Q: The target is a DUF3658 domain-containing protein, with this sequence: MSDSQYEPADAAPDEAALKRIAALRPEQLQAIDAVLMNACDGQWRKVASVVGRAMGCIPDRVPGIPDGFYAARVSGLVARGLLESQGDLSRMRYSEVRLTMKPAGSV

The starting antibody Fv is: VH: QVQLQESGPGLVKPSQTLSLTCSFSGFSLSSSSQAVGWIRQPSGKGLEWLAHIFSKDPNDYNPSLKSRLTISKDTSKNQVSLKITSVTAADTAVYFCAHSKSYGSYLDYWGQGTLVTVSS VL: DIQMTQSTSSLSASVGDRVTITCRASQSVNGDVNWYQQKPGKAVKLLIYYADSLQSGVPSRFSGSGSGTDYTLTISSLQQEDFATYFCQQDYSNVLTFGQGTKLEIK

Folding the sequences together gives this model.
């Protein structure tokens, strides 16, 4: 079966992946977010790189949960003001994040 | 264990389309974080990335070659194909396919490569 | 495109030497630099990813470092099997580019 090629937002999880995501407990979600934050610093980092680094570090990571889920967690961290973003967050290979920080010299 | 093997025509005439196949095992392109890339190397020269295909994300192409490249996959056969149209002698190279674990980032396993010569 | 420059195309060294190979990016790539080893007749081998992470199965005498635009691969005590060509590569952008390669030859 061949996939059609197109240039949309990051792919959504399939039905099996959605069941695994729904089974995650709040403490697992907190651990995922903490690892994602630890993969960020004050420099602009590609979201795909942040997700890739974090997925190797998540304790007891549930297999089969796709990278798009972790990218959505990054978007949530941006929405909560913990990260700054630039680019299109719906496309993890075309967006960047960094830790939210004060401007230099305390303007 | 991840393994990849390239196959191609060996010899292609100028202006024709070069078709390459990467057969792989030890992973599937139905999982979301993995990709297969194509890289080429002219004799005695450096490496040039050509394209990536992902499980579900859009393909990436080297912009300097994008108009001539098509990458596709057959997930049921664990195969990826690359086509390069309108070839010239500049397309003579060893062609590699490689696995990427992290969204088309680093290339952790490579095939042995297949030589393609473009000659009249 | 981000250009990756390995200013040294060929380097001679002896078994036991400490060897450093350098790579410069035309703009900051924020640690998204990988190092590969190529020997004639063998598959290309990943050594270092994300600037300083050692790939599984690669001997600990290999290490990477750097930030911003300047990156290095170090072999702490050169072995007979380390004579090869070494390439750096950035994946900060979605257009992957390699350095020209540095051939390490026996003295």

A: All structures and effects on binding here are a prediction model's presumably reasonable guesses, not measurements.

Q: Numbering sequentially along each chain, what does light-chain Asn94→Glu do?

A: Asn94, in CDR-L3, hydrogen-bonds to target Lys46 and the backbone of Arg93, and rests against that arginine. The mutant ranks worse than the start, which remains the template, the best design so far. The model cannot place it confidently. Glutamate might seem suited to basic neighbours, but it lacks the amide's hydrogen-bond donor, which may matter here.

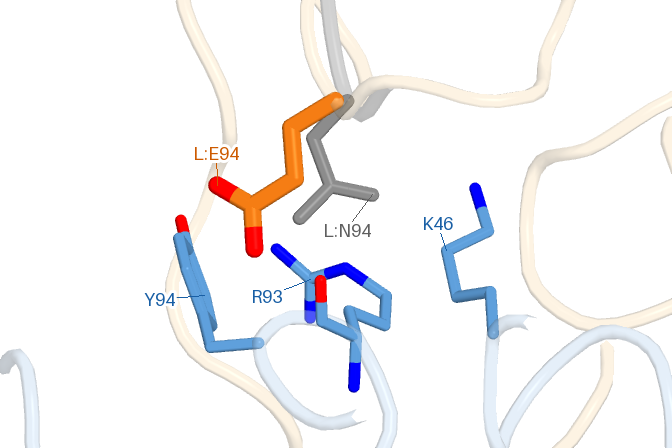
Light-chain Asn94→Glu is laid onto the template's pose, with the old side chain gray, the new one orange, and target Lys46, Arg93 and Tyr94 blue. In every panel, a dashed line is a polar contact in that particular model; a bond that most other predictions lack is treated as absent in the text.

Q: What about light-chain Tyr92→Trp?

A: Tyr92, also in CDR-L3, hydrogen-bonds to target Glu96 and, through its backbone, to Lys46. The ranking is about the same, so the template stays. Tryptophan keeps the backbone bond and lies against target Arg45, Lys46 and Glu96. The pose shifts: light-chain Tyr50 meets target Ser49, and light-chain Asn94 loses its bond to the Arg93 backbone. Added packing may offset the lost hydrogen bonds.

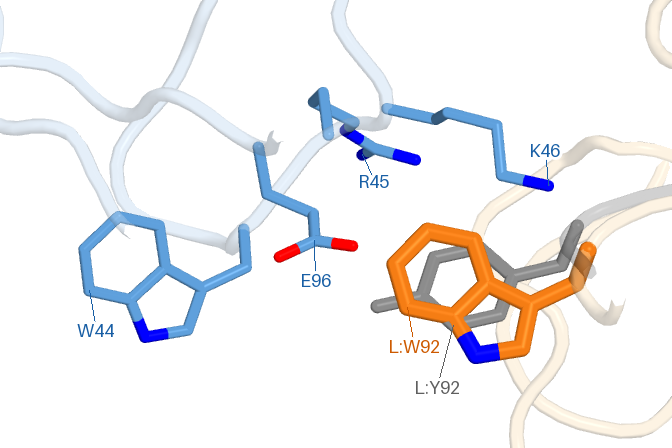
Light-chain Tyr92→Trp appears with target Trp44, Arg45, Lys46 and Glu96.

Q: And heavy-chain Asp60→Gln with light-chain Asn94→Val?

A: Asp60, in CDR-H2, forms a salt bridge with target Arg93 and a hydrogen bond with Tyr94, while Asn94 bonds to target Lys46 and Arg93. By the model, this mutant is less likely to bind. No reliable pose emerges. Glutamine has no charge and valine's side chain cannot hydrogen-bond, so either edit could be responsible.

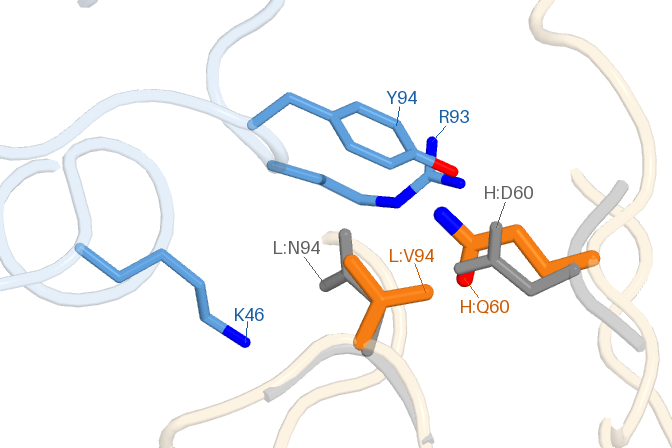
Heavy-chain Asp60→Gln and light-chain Asn94→Val are overlaid on the template's pose near target Lys46, Arg93 and Tyr94.

Q: How does heavy-chain Tyr61→His with light-chain Asp32→Arg fare?

A: Tyr61, in CDR-H2, has no consistent contact with the target. Asp32, in CDR-L1, hydrogen-bonds to target Ser49 and forms a salt bridge with Arg53. The pair ranks worse, and its placement is uncertain. An arginine facing Arg53 would plausibly be repelled, though the histidine may contribute too.

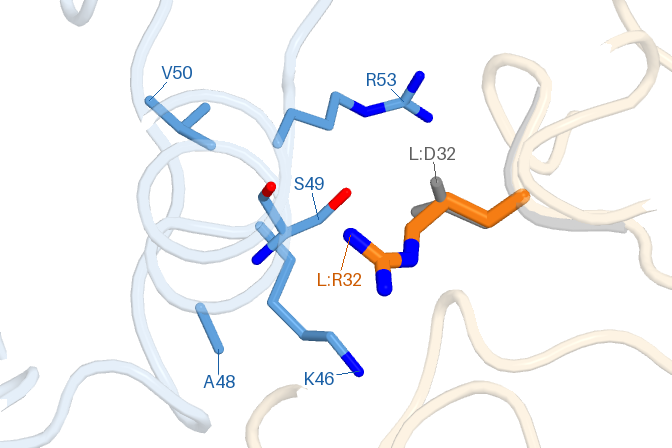
Light-chain Asp32→Arg is laid onto the template's pose beside target Lys46, Ser49 and Arg53.

Q: What does light-chain Asp32→Thr do alone?

A: It replaces the same partner of target Ser49 and Arg53, and the model finds the mutant less likely to bind. There is no dependable pose. Threonine can hydrogen-bond but cannot form a salt bridge, which suggests that the negative charge matters.

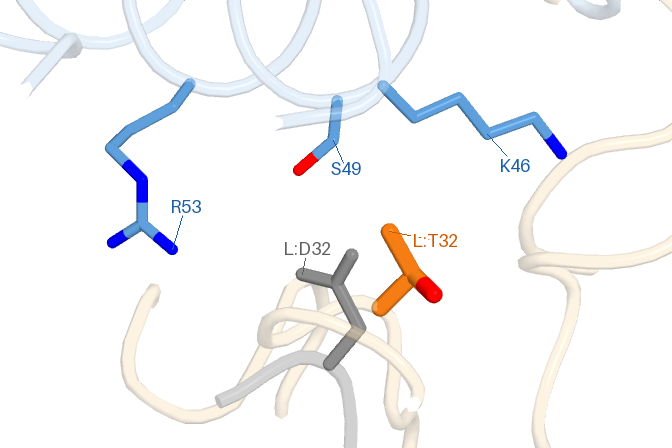
Light-chain Asp32→Thr is shown with target Lys46, Ser49 and Arg53.

Q: What about heavy-chain Lys56→Phe with light-chain Asn30→Tyr?

A: Lys56, in CDR-H2, only grazes target Ala11. Asn30, in CDR-L1, hydrogen-bonds to the backbone of target Trp44, and meets Arg45 through packing and its own backbone. This mutant ranks worse, with no clear docking position. Tyrosine may be too bulky at position 30, but the two edits are not separated.

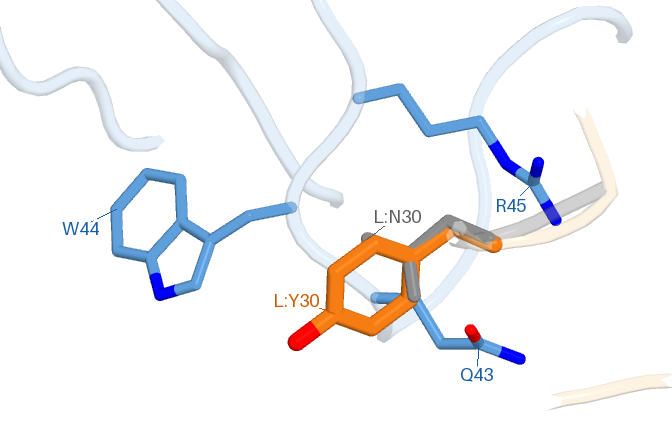
Light-chain Asn30→Tyr is overlaid on the template's pose near target Gln43, Trp44 and Arg45.

Q: And heavy-chain Ser32→Thr with light-chain Asp32→Asn?

A: The serine, in CDR-H1, brushes target Pro66, and the aspartate holds target Ser49 and Arg53. Binding is less likely, by the model, and the pose is unresolved. Asparagine keeps aspartate's shape without its charge, again pointing to the salt bridge, although the heavy-chain edit could share the blame.

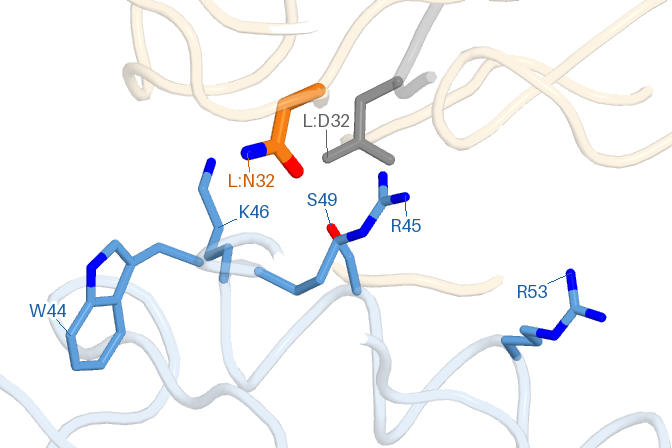
Light-chain Asp32→Asn appears with target residues including Lys46, Ser49 and Arg53.

Q: What happens with heavy-chain Asn59→His and light-chain Tyr50→Ala?

A: Asn59, in CDR-H2, makes no lasting target contact, while Tyr50, in CDR-L2, lies against target Arg53. Together the edits rank worse. The model settles on no pose, but losing an aromatic surface beside that arginine is a plausible cost.

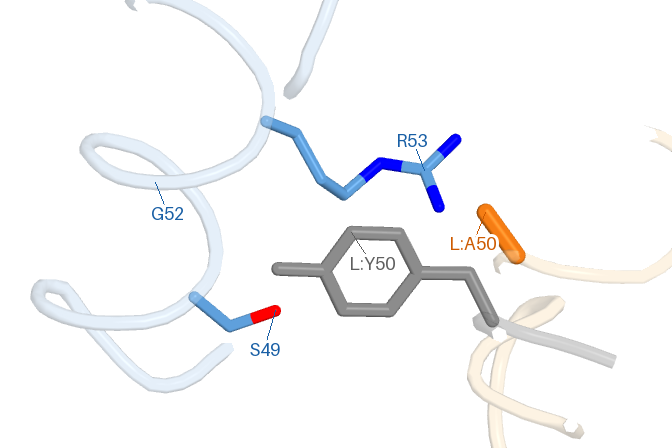
Light-chain Tyr50→Ala is drawn with target Ser49, Gly52 and Arg53.

Q: And light-chain Tyr50→Asp by itself?

A: This swaps the ring against target Arg53 for a short acid. The mutant is less likely to bind, by the model, and cannot be placed reliably. An opposite charge apparently does not replace the ring's reach and flat surface, which alanine also lacks.

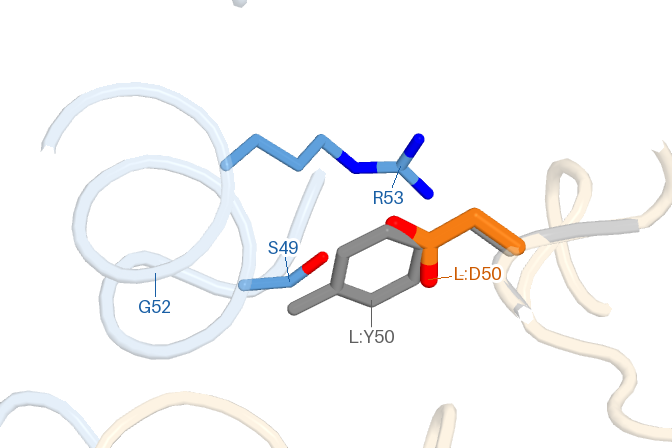
Light-chain Tyr50→Asp is laid onto the template's pose beside target Ser49, Gly52 and Arg53.

Q: What does light-chain Asn30→Ser do?

A: Asn30 contacts target Arg45 and the Trp44 backbone. This mutant ranks better and becomes the template. Serine hydrogen-bonds to target Gln43, and its backbone bonds to Arg45 and Arg53, although light-chain Asp91 loses its backbone bond to target Lys46. A smaller side chain may let CDR-L1 settle closer to the two arginines.

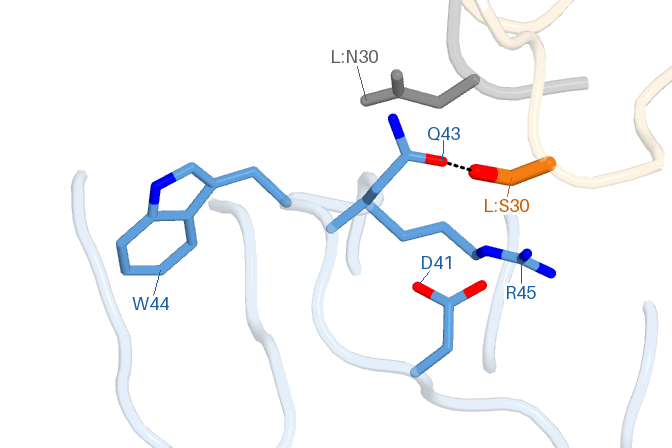
Light-chain Asn30→Ser is shown with target Asp41, Gln43, Trp44 and Arg45.

Q: How about heavy-chain Phe54→Gln with heavy-chain Tyr103→Phe?

A: Phe54, in CDR-H2, rests on target Arg93. Tyr103, in CDR-H3, sits against target Ala48, Asp67, Met92 and Arg93. The mutant ranks far worse than the new template and has no trustworthy pose. One edit removes a ring and the other a hydroxyl, and either loss could disturb the fit around Arg93.

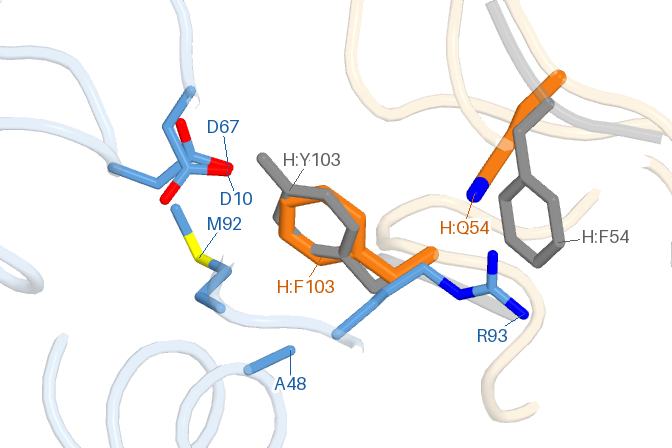
Heavy-chain Phe54→Gln and Tyr103→Phe appear with target Asp10, Ala48, Asp67, Met92 and Arg93.

Q: What about heavy-chain Pro58→Leu?

A: In this template Pro58, in CDR-H2, touches target Glu7 and Tyr94. With leucine, the model rates binding far less likely and offers no firm placement. The larger, branched side chain may not fit this spot.

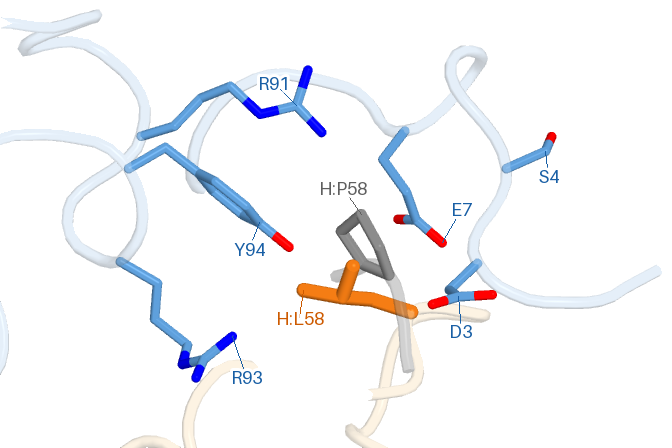
Heavy-chain Pro58→Leu is overlaid on the template's pose near target Glu7, Arg91, Arg93 and Tyr94.

Q: And heavy-chain Pro58→Arg?

A: The same proline, against target Glu7 and Tyr94, gives way to a long, positive side chain. This also ranks far worse, with an uncertain pose. Arginine could in principle pair with Glu7, but target Arg91 is nearby too. Bulk may be the problem it shares with leucine, perhaps compounded by repulsion.

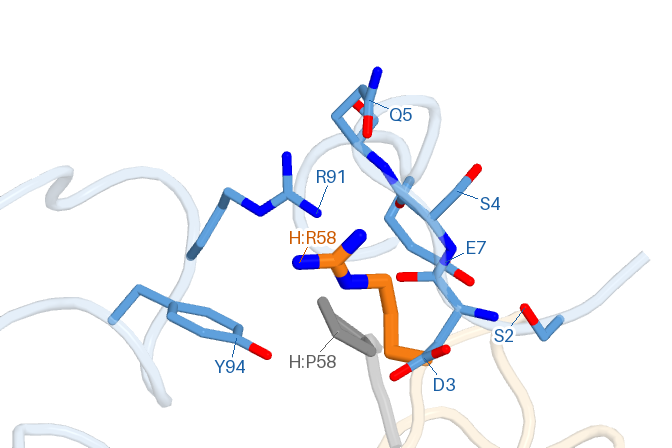
Heavy-chain Pro58→Arg is laid onto the template's pose beside target Glu7, Arg91 and Tyr94.

Q: What do light-chain Ser28→Thr and Ser30→Glu do together?

A: Both CDR-L1 serines hydrogen-bond to target Gln43, and the Ser30 backbone bonds to Arg45 and Arg53. The mutant ranks worse. Thr28 makes no stable contact, while Glu30 keeps the backbone bonds but merely leans on Gln43. Light-chain Asp91 and Tyr92 gain backbone bonds to target Lys46, yet losing the bonds to Gln43 or enlarging position 30 may cost more.

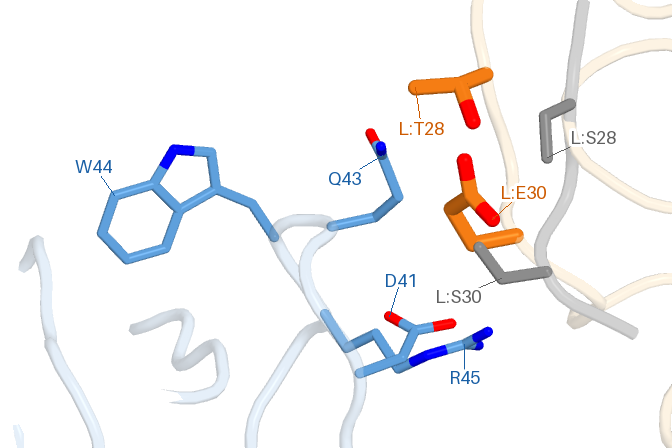
Light-chain Ser28→Thr and Ser30→Glu are drawn with target Asp41, Gln43, Trp44 and Arg45.

Q: What about heavy-chain Pro58→Asp with light-chain Gly31→Asp?

A: Pro58 touches target Glu7 and Tyr94, and Gly31, in CDR-L1, bonds through its backbone to target Arg53. This mutant is more likely to bind, by the model, so both edits join the template.

Asp31 keeps that backbone bond and adds a salt bridge to target Arg45. Asp58 rests on target Pro8, though close to the like charge of Glu7. Light-chain Ser30 gains a bond to the target's Trp44 backbone as light-chain Tyr92 loses one, and the backbones of light-chain Asp91 and Tyr92 gain bonds to target Lys46. The new salt bridge may help, and compact aspartate may fit where leucine and arginine do not, but neither edit can be credited alone.

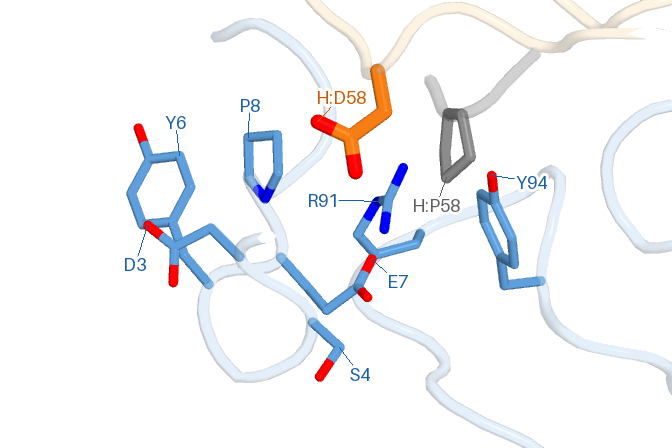
Heavy-chain Pro58→Asp appears with target residues including Glu7, Pro8, Arg91 and Tyr94.

Q: How does heavy-chain Asp57→Glu fare?

A: Asp57, in CDR-H2, forms salt bridges with target Arg91 and Arg93 while lying near the negative Asp10. The mutant is about as likely to bind, by the model, and the template keeps aspartate. Glutamate remains near Asp10 and bridges only to Arg93, suggesting that this pairing is enough here.

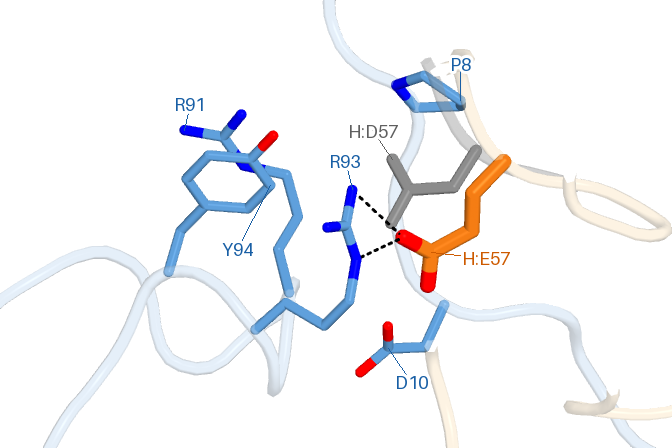
Heavy-chain Asp57→Glu is shown with target Pro8, Asp10, Arg91, Arg93 and Tyr94.

Q: And heavy-chain Asp60→Ser with light-chain Asp91→Asn?

A: Asp60 pairs with target Arg93, and Asp91, in CDR-L3, bonds through its backbone to target Lys46. The result ranks far worse. Ser60 hardly reaches Arg93, while Asn91 keeps its backbone bond. Target Arg53 loses its bond to light-chain Asp31 and its salt bridge to light-chain Asp32, and target Asp67 loses its bond to heavy-chain Ser102. New contacts from light-chain Tyr50 to target Ser49 and from light-chain Asn94 to target Arg93 do not compensate. Removing two acids seems to unsettle this basic interface widely, though each edit's share is unknown.

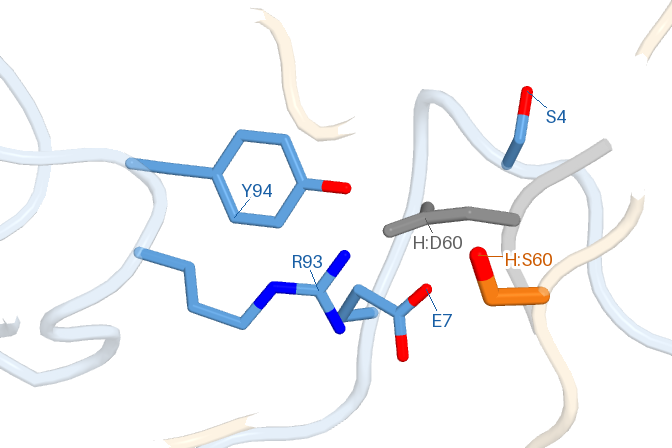
Heavy-chain Asp60→Ser is drawn with target Ser4, Glu7, Arg93 and Tyr94.

Q: What does heavy-chain Lys56→Tyr do?

A: In this template Lys56 lies against target Ala11. The mutant ranks better and becomes the template. Tyrosine also rests on Ala11, heavy-chain Asp58 gains a salt bridge with target Arg91, and heavy-chain Tyr103 trades target Met92 for Met55. Removing a positive charge from a loop facing arginines may help. Phenylalanine removes it too, so the earlier Lys56→Phe mutant may owe its ranking to its light-chain edit or its different template.

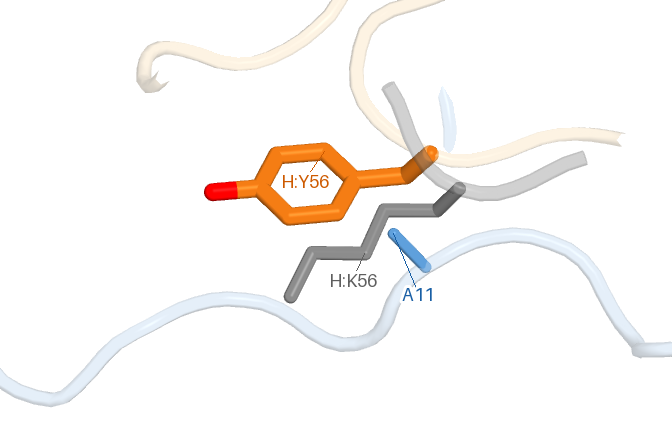
Heavy-chain Lys56→Tyr appears beside target Ala11.

Q: Where does that leave the design?

A: The best overall carries heavy-chain Lys56→Tyr and Pro58→Asp with light-chain Asn30→Ser and Gly31→Asp. It ranks far better than the start, and its interface is predicted with confidence.

Its sequence is: VH: QVQLQESGPGLVKPSQTLSLTCSFSGFSLSSSSQAVGWIRQPSGKGLEWLAHIFSYDDNDYNPSLKSRLTISKDTSKNQVSLKITSVTAADTAVYFCAHSKSYGSYLDYWGQGTLVTVSS VL: DIQMTQSTSSLSASVGDRVTITCRASQSVSDDVNWYQQKPGKAVKLLIYYADSLQSGVPSRFSGSGSGTDYTLTISSLQQEDFATYFCQQDYSNVLTFGQGTKLEIK

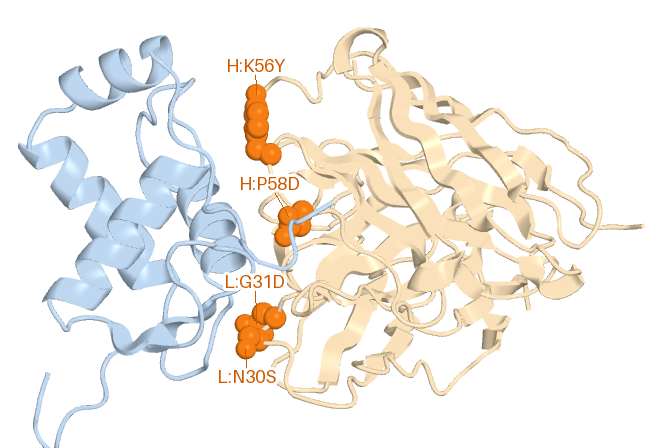
The whole final complex shows the target in pale blue and the binder in pale orange, with side chains that differ from the start as orange spheres.

Q: What does this target want from a binder?

A: The predictions favor acids facing two basic patches. Target Arg45 and Arg53 pair with light-chain Asp31 and Asp32, while target Arg91 and Arg93 pair with heavy-chain Asp57, Asp58 and Asp60. The case is clearest for Asp32, since the acids at positions 31, 58 and 60 are gained or lost only in paired edits. Position 57 accepts either acid.

Around these, the predictions favor aromatic packing: light-chain Tyr50 on target Arg53, heavy-chain Phe54 on target Arg93, heavy-chain Tyr56 on target Ala11, and heavy-chain Tyr103 on the target's helical Ala48, Gly52, Met55 and Asp67. Light-chain position 92 takes tyrosine or tryptophan. Small polar side chains supply hydrogen bonds, with light-chain Ser30 by target Trp44, light-chain Asn94 by target Lys46 and Arg93, and heavy-chain Ser33 and Ser102 by target Asp67.

They disfavor neutralizing or reversing the interface acids, stripping the rings beside the arginines, and adding bulk at heavy-chain 58 or, less certainly, light-chain 30. Negative charge is not favored everywhere, either: acids rank worse in place of the ring at light-chain 50 or the amide at light-chain 94.